# Nineteen substitutions in a minibinder against a DUF3168 protein

A tyrosine sits on a β-strand of our target, a DUF3168 domain-containing protein, with isoleucines nearby and acidic loops around it. Our starting design, a 74-residue minibinder, lays two helices across this site. Every structure and every effect on binding described here comes from computation, and none has been measured.

Target: MSIRESIANNLVDTLQAVITPVNIKYVTREPFDFAKLSSAQFPAILVRSAGEDREDSSIGGSITQRMATINYDLICYVKGSVIDTARNNIIAAIEDGLDVDRSRGGFALDTQITQVEIDEGSIDPVGGVIITVRVLYQYNRGAT

Starting binder: SAEELRRRARELLRRADEAIEEIERRGGSAPFLRRHREIAHDEQPELVGDPKADRLFGEFLDAFEAFLERQEAQ

Folding the sequences together gives this model.
Amino acid sequence: MSIRESIANNLVDTLQAVITPVNIKYVTREPFDFAKLSSAQFPAILVRSAGEDREDSSIGGSITQRMATINYDLICYVKGSVIDTARNNIIAAIEDGLDVDRSRGGFALDTQITQVEIDEGSIDPVGGVIITVRVLYQYNRGAT
Amino acid sequence: SAEELRRRARELLRRADEAIEEIERRGGSAPFLRRHREIAHDEQPELVGDPKADRLFGEFLDAFEAFLERQEAQ
């Protein structure tokens, strides 16, 4: 199993375990029809990898090590009587959940939220948030 | 069929690209529409497909089409 696959699995498992300030009900890597989810399945999150940058880790160390930054989009679907509150609650839940262990179970050096975007208003009564997560990890050149 | 799903996805991609261009021309942004557009592009079924994945993609396209129709009505 690749480091990337292990990080992705950790993200899903970590988010699925979040219960405060809102219980994250459904986390998947497979696209789904949010209109067919029951209300009990909200908040729902689609986890997608969104690209990776790699560079040599040359400062003070071996040239066999490389650094990688992989981006994930967390596409979040929420419901609530006040939709902006529901959006804020899922953002806080994800921030707190990911901060418990920034190492992604030991597969990464760090996890950061780098961007939060809200939907353009056309999926009412469902609200949307996109959270971009940057994961920094290190690997040995040729260890594939 | 995978061929029908791919044809449907390409039509929705065309419509989504037009909607995104219109929003951005007006100085707005369309992050949710872009992400759904990216899913529709990247998850198109292969000719020798996985029936479960193809069904889930079809359900996604249903949601995407409904989303796009609401966006276009604005």

The tyrosine is target Y77. Binder helix 2 covers the strands around it, while helix 3 runs along the loops near target P31 and S122. Each trial makes one substitution in the parent sequence, meaning the best design so far.

## Trial 1: K52Q

K52Q leaves predicted affinity about where it was. Binder K52, on helix 3, only grazes target E30, and glutamine makes no lasting contact. The salt bridge from binder E43 to target R48 also disappears, at no apparent cost. The parent sequence stays unchanged.

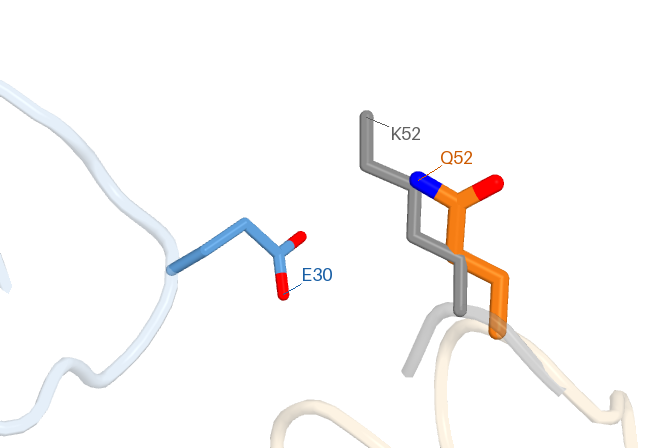
K52Q beside target E30, with the old side chain in gray, the new one in orange and target residues in blue. Throughout, dashed lines are the polar contacts of just the one model drawn; the discussion ignores those that don't recur across predictions.

## Trial 2: I39M

The prediction places I39M below the parent sequence. Binder I39, on helix 2, rests against target P31 and R48. Methionine keeps both contacts and also reaches target L46, so the contacts alone don't explain the drop. A flexible chain may fit less snugly than compact isoleucine.

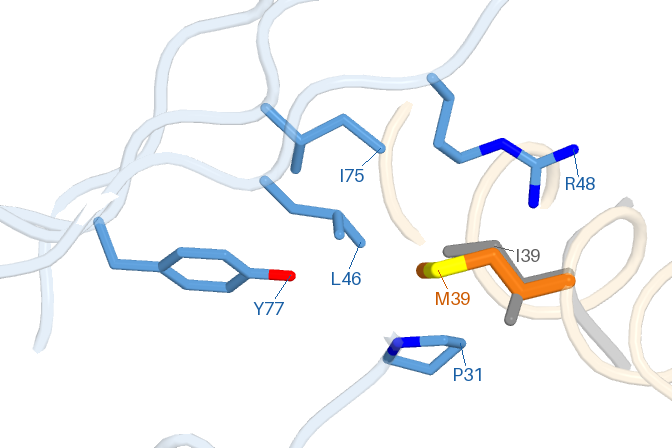
I39M among target P31, L46, R48, I75 and Y77.

## Trial 3: P31A

The modeled complex suggests that P31A loosens binding. Binder P31 lies against target E117 at the start of helix 2, and with alanine there the binder has no reliable placement. Proline's rigid ring may hold this end of the helix in shape. Proline stays.

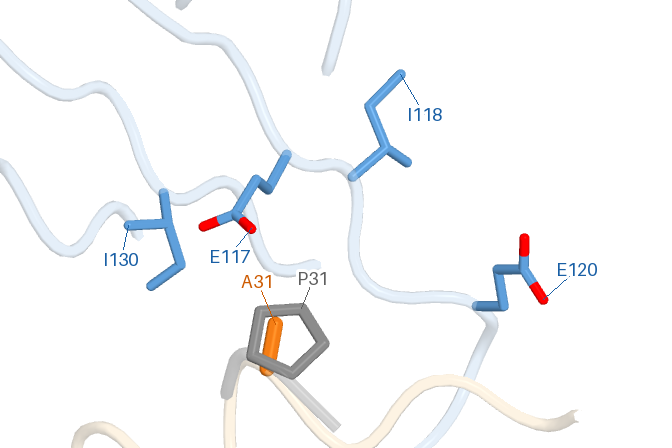
Binder P31A near target E117, I118, E120 and I130.

## Trial 4: E38M

E38M is predicted to strengthen binding. Binder E38, on helix 2, puts a negative charge close to target D73, whereas neutral methionine just brushes target R48. With so little new contact, relief of charge repulsion is the likely benefit. M38 joins the parent sequence.

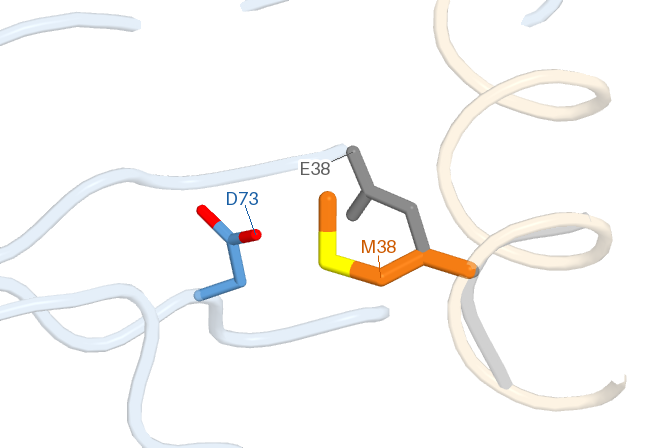
E38M beside target D73.

## Trial 5: F60L

The modeled interaction loses a great deal of strength with F60L. Binder F60, on helix 3, packs against target P31, and so does leucine. Elsewhere, binder L56 leaves target E30 and binder R70 loses its hydrogen bond to the target D124 backbone. Aromatic rings stack well on proline, and leucine may support the helix less well.

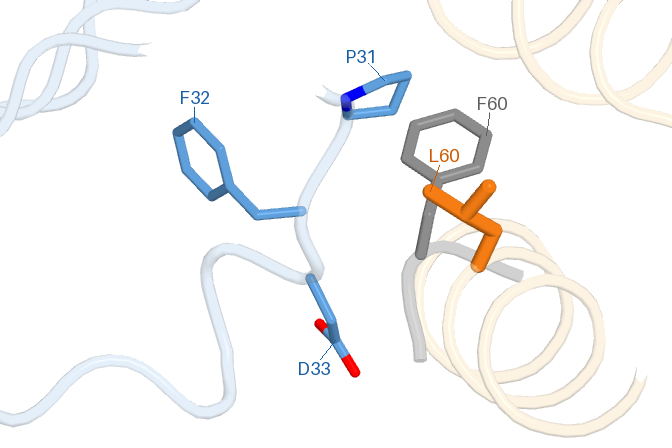
F60L with target P31, F32 and D33.

## Trial 6: P45L

P45L improves predicted affinity, although neither residue at this helix 2 position makes steady contact with the target. Binder R70 gains a salt bridge to target D124 and packing against S122, and binder Q71 bonds to the target G121 backbone. Binder D42 and L56 lose their contacts with target R48 and E30.

The effect appears indirect, perhaps because replacing proline lets the helices settle differently. L45 is carried forward.

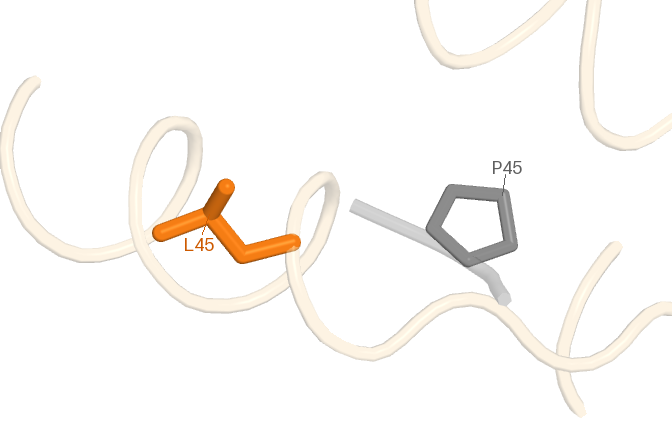
P45L, with the old binder laid onto the new pose and no target residue close enough to draw.

## Trial 7: H36Y

H36Y falls far below the parent sequence in the prediction. Binder H36, on helix 2, both packs against target Y77 and hydrogen-bonds to it. Tyrosine keeps only the bond, and binder F32 and L33 lose their backbone hydrogen bonds to target E120. The larger ring probably nudges the helix out of place.

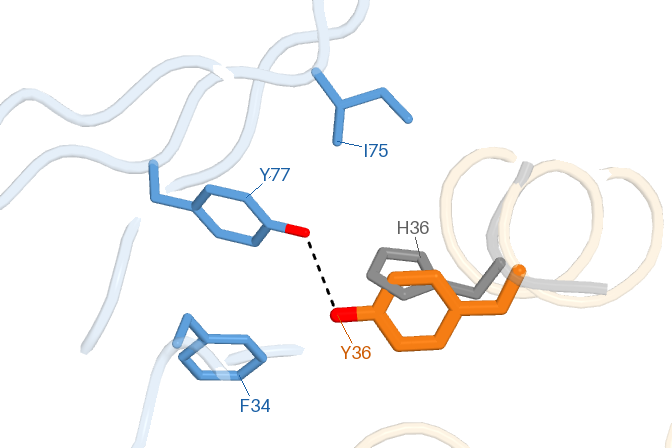
H36Y near target F34, I75 and Y77.

## Trial 8: F32I

According to the model, F32I loosens binding. Binder F32, on helix 2, fills a largely hydrophobic patch formed by target I75, Y77, D119, I123, G128 and I130. Isoleucine reaches only D119, I123 and I130, and the backbone hydrogen bonds to target E120 are lost. Covering this patch seems to take a broad ring, so F32 stays.

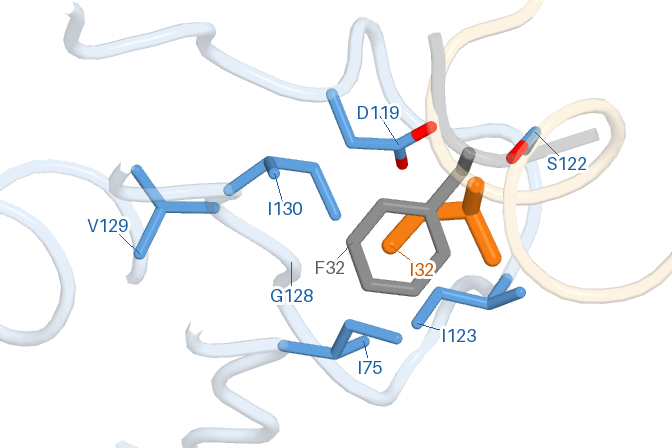
Binder F32I among target I75, D119, I123, G128 and I130.

## Trial 9: F60I

F60I sharply weakens predicted binding. Like leucine, isoleucine still touches target P31, but binder R70 loses its salt bridge to target D124 and binder H36 shifts its packing from target Y77 to F34. Hydrophobicity alone appears insufficient at position 60.

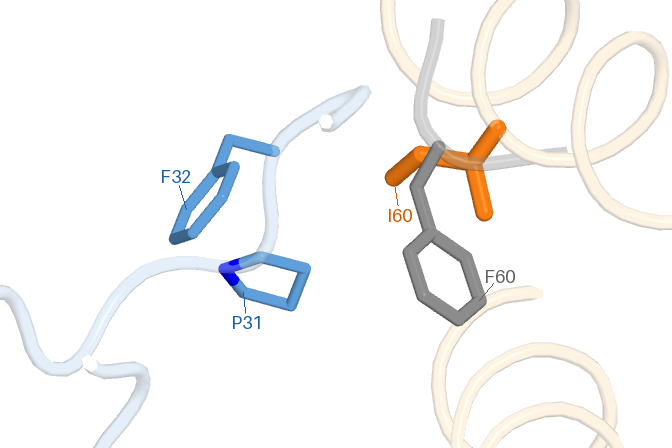
F60I beside target P31 and F32.

## Trial 10: R70L

With R70L, the computed interaction becomes much weaker. Binder R70, late in helix 3, lies against target S122 and holds D124 through a salt bridge and a hydrogen bond to its backbone. Leucine can form neither and hardly reaches S122. Binder Q71 and Q74 lose hydrogen bonds to the same loop, suggesting that arginine secures this end of the helix.

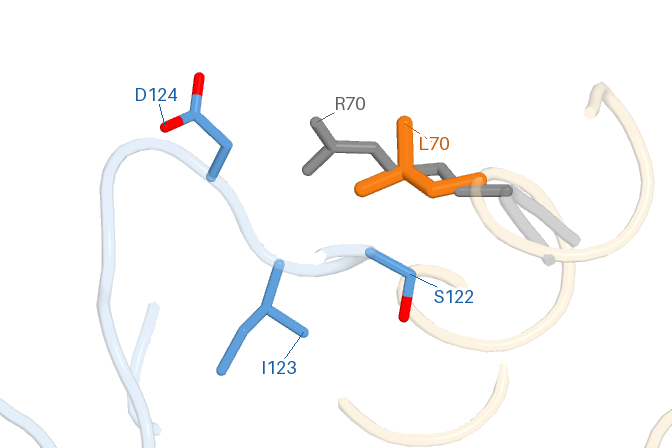
R70L beside target S122, I123 and D124.

## Trial 11: A63F

A63F greatly reduces predicted affinity. Binder A63, on helix 3, sits against target D33 and F34. Phenylalanine touches the same pair, but binder R70 loses its salt bridge to target D124 and binder Q71 its bond to the target G121 backbone. The ring probably acts as a wedge where a methyl group fits.

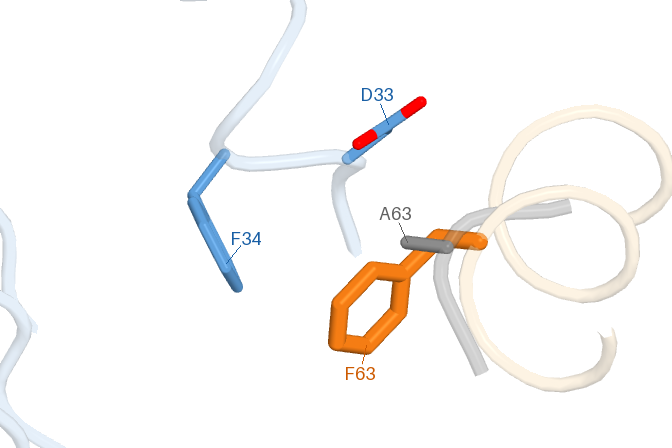
A63F against target D33 and F34.

## Trial 12: I39L

The model puts I39L far behind the parent sequence. Binder I39 now touches target I75 as well as P31 and R48, while the leucine variant finds no dependable pose. The two side chains are the same size, so shape is the likely issue: isoleucine branches next to the backbone, which neither leucine nor methionine does.

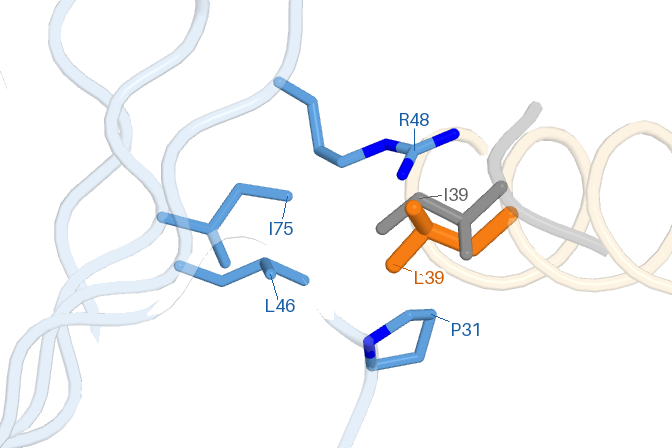
I39L among target P31, L46, R48 and I75.

## Trial 13: L33D

The modeling points to much looser binding with L33D. Binder L33, on helix 2, makes a backbone hydrogen bond to target E120. The aspartate variant cannot be placed with confidence, so any reason is tentative, but an acid beside E120 is a plausible mismatch.

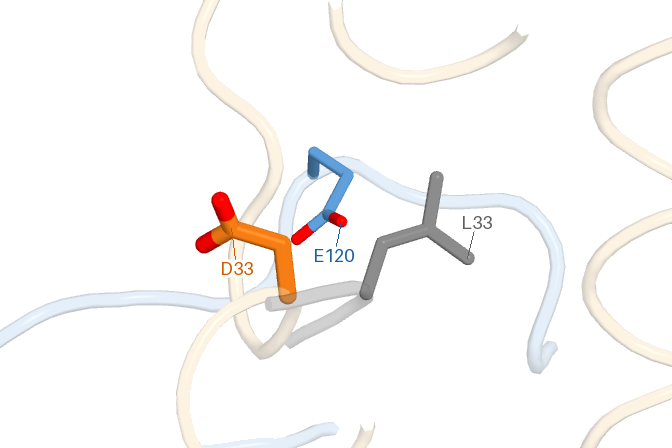
L33D near target E120, with the variant laid onto the earlier design's pose.

## Trial 14: F67M

F67M strengthens predicted binding. Binder F67, on helix 3, contacts target S122 and I123; methionine keeps both and adds target F34. Binder A30 and P31 now pack against target E120, and binder L33 against S122. The flexible side chain may let the binder settle closer to this loop.

The gain comes even though binder R70 loses its salt bridge to target D124 and binder Q71 its hydrogen bonds to target G121 and S122. M67 enters the parent sequence.

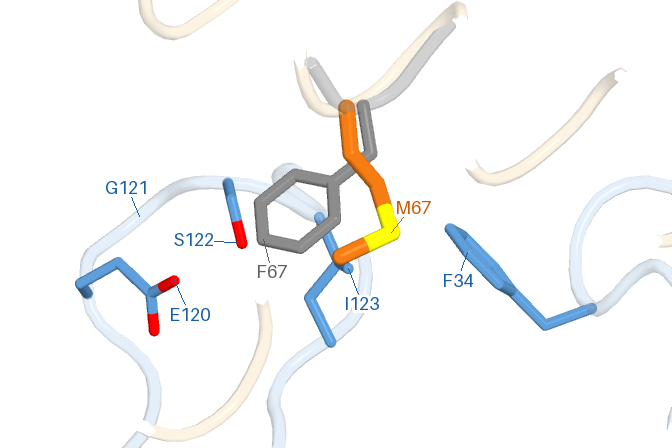
F67M with target F34, E120, G121, S122 and I123.

## Trial 15: H36W

The H36W variant loses much of the parent sequence's computed binding strength. Tryptophan gives up histidine's hold on target Y77 and lies against target L46 and I75 instead. The whole pose shifts, and binder A30, P31 and F32 lose contacts with target E120 while others form nearby. As with tyrosine, the ring appears too large.

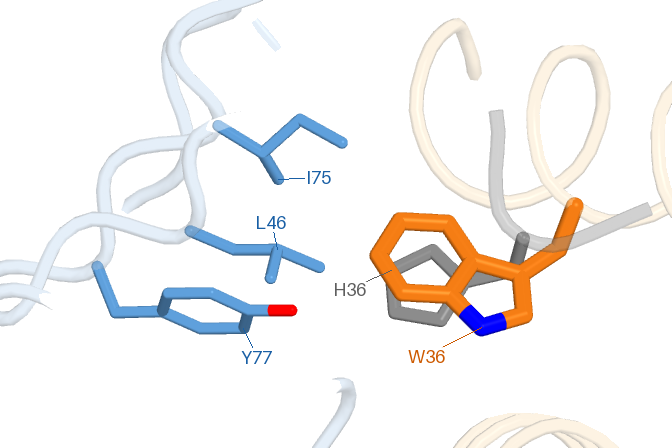
H36W near target L46, I75 and Y77.

## Trial 16: L33E

L33E lowers predicted affinity by a wide margin. Binder L33 now packs against target E120 and S122, besides making its backbone hydrogen bond. Glutamate offers only a hydrogen bond to S122, and binder A30, P31 and F32 lose contacts with E120 too. A polar group seems a poor replacement for leucine's packing.

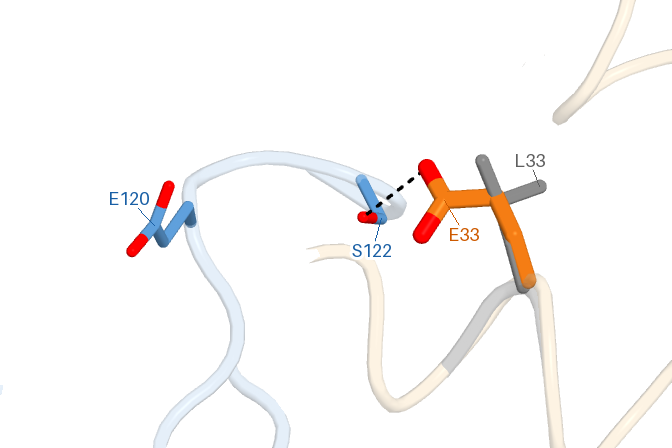
L33E beside target E120 and S122.

## Trial 17: R35M

R35M lands below the parent sequence in predicted binding. Binder R35, on helix 2, lies along target D73, I75 and I130 and forms salt bridges with target D73 and E117. Methionine preserves the packing but loses the bridges, which points to the positive charge as the missing contribution. Arginine stays.

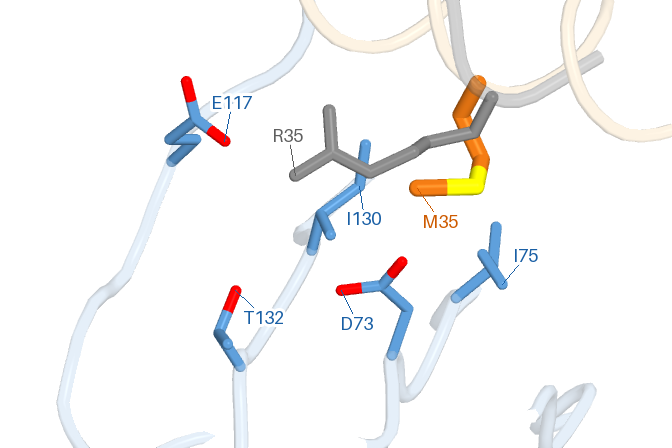
R35M among target D73, I75, E117, I130 and T132.

## Trial 18: L33N

The model suggests that L33N greatly loosens binding. Leucine's contacts with target E120 and S122 give way to a complex with no trustworthy pose. Asparagine is neutral, so charge repulsion cannot explain every result at binder position 33. All three replacements are polar, making the loss of leucine's nonpolar bulk a likelier common cause.

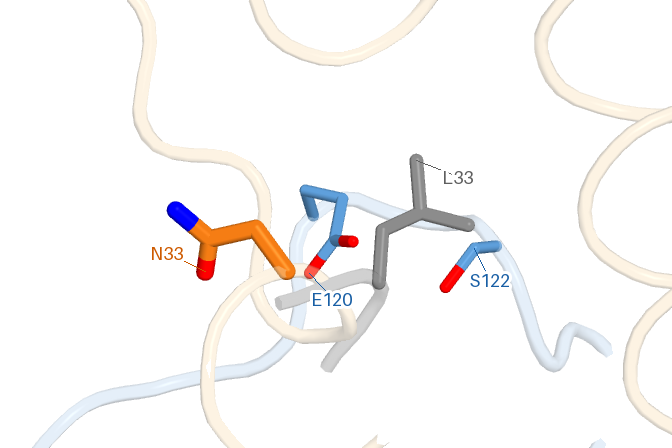
L33N near target E120 and S122, with the variant laid onto the earlier design's pose.

## Trial 19: F60Y

F60Y is predicted to weaken binding severely. Tyrosine still rests on target P31, yet binder A30, P31 and F32 lose contacts with target E120. The local contact doesn't explain this, though the added hydroxyl may not fit. Together with leucine and isoleucine, the result suggests a need for phenylalanine's particular shape.

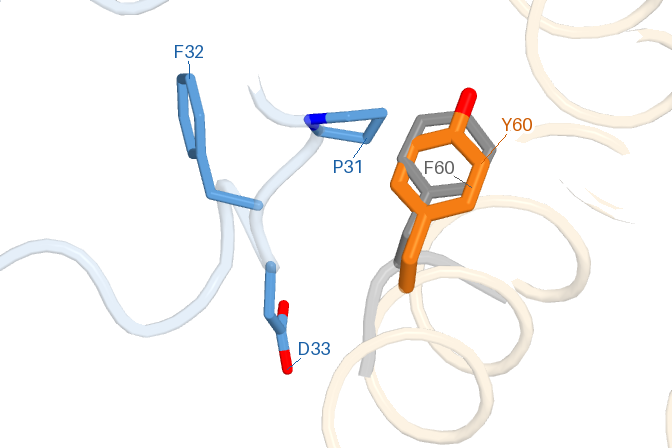
F60Y with target P31, F32 and D33.

## The final design

The best design carries E38M, P45L and F67M. Its predicted binding is far better than the starting design's, and its interface is modeled with confidence.

Final binder: SAEELRRRARELLRRADEAIEEIERRGGSAPFLRRHRMIAHDEQLELVGDPKADRLFGEFLDAFEAMLERQEAQ

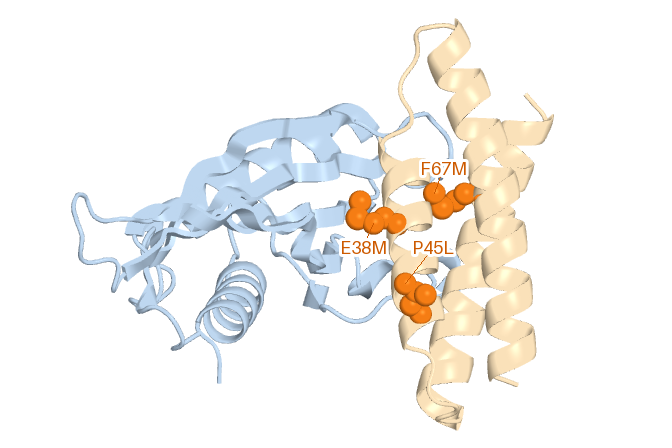
The final complex, with the target in pale blue, the binder in pale orange and the side chains that differ from the start as orange spheres.

## What this target wants from a binder

On binder helix 2, the predictions favor phenylalanine at 32 to cover the patch around target I75, Y77 and I130, flanked by proline at 31 and leucine at 33 against the target E120 loop. They favor arginine at 35 for target D73 and E117, compact histidine at 36 for target Y77, and isoleucine at 39 against target P31 and R48. Neutral methionine does better than glutamate at 38, and leucine better than proline at 45, away from the contact surface.

On binder helix 3, they favor phenylalanine at 60 on target P31, small alanine at 63, flexible methionine at 67 between target F34 and I123, and arginine at 70 reaching the target D124 backbone.

In these models, the things to avoid are an acid near target D73, polar side chains at binder position 33, larger rings at 36, bulk at 63 and nonpolar replacements for either arginine. Even conservative substitutions at 32, 39 and 60 lower predicted affinity, so those positions appear to need a matching shape as well as hydrophobicity.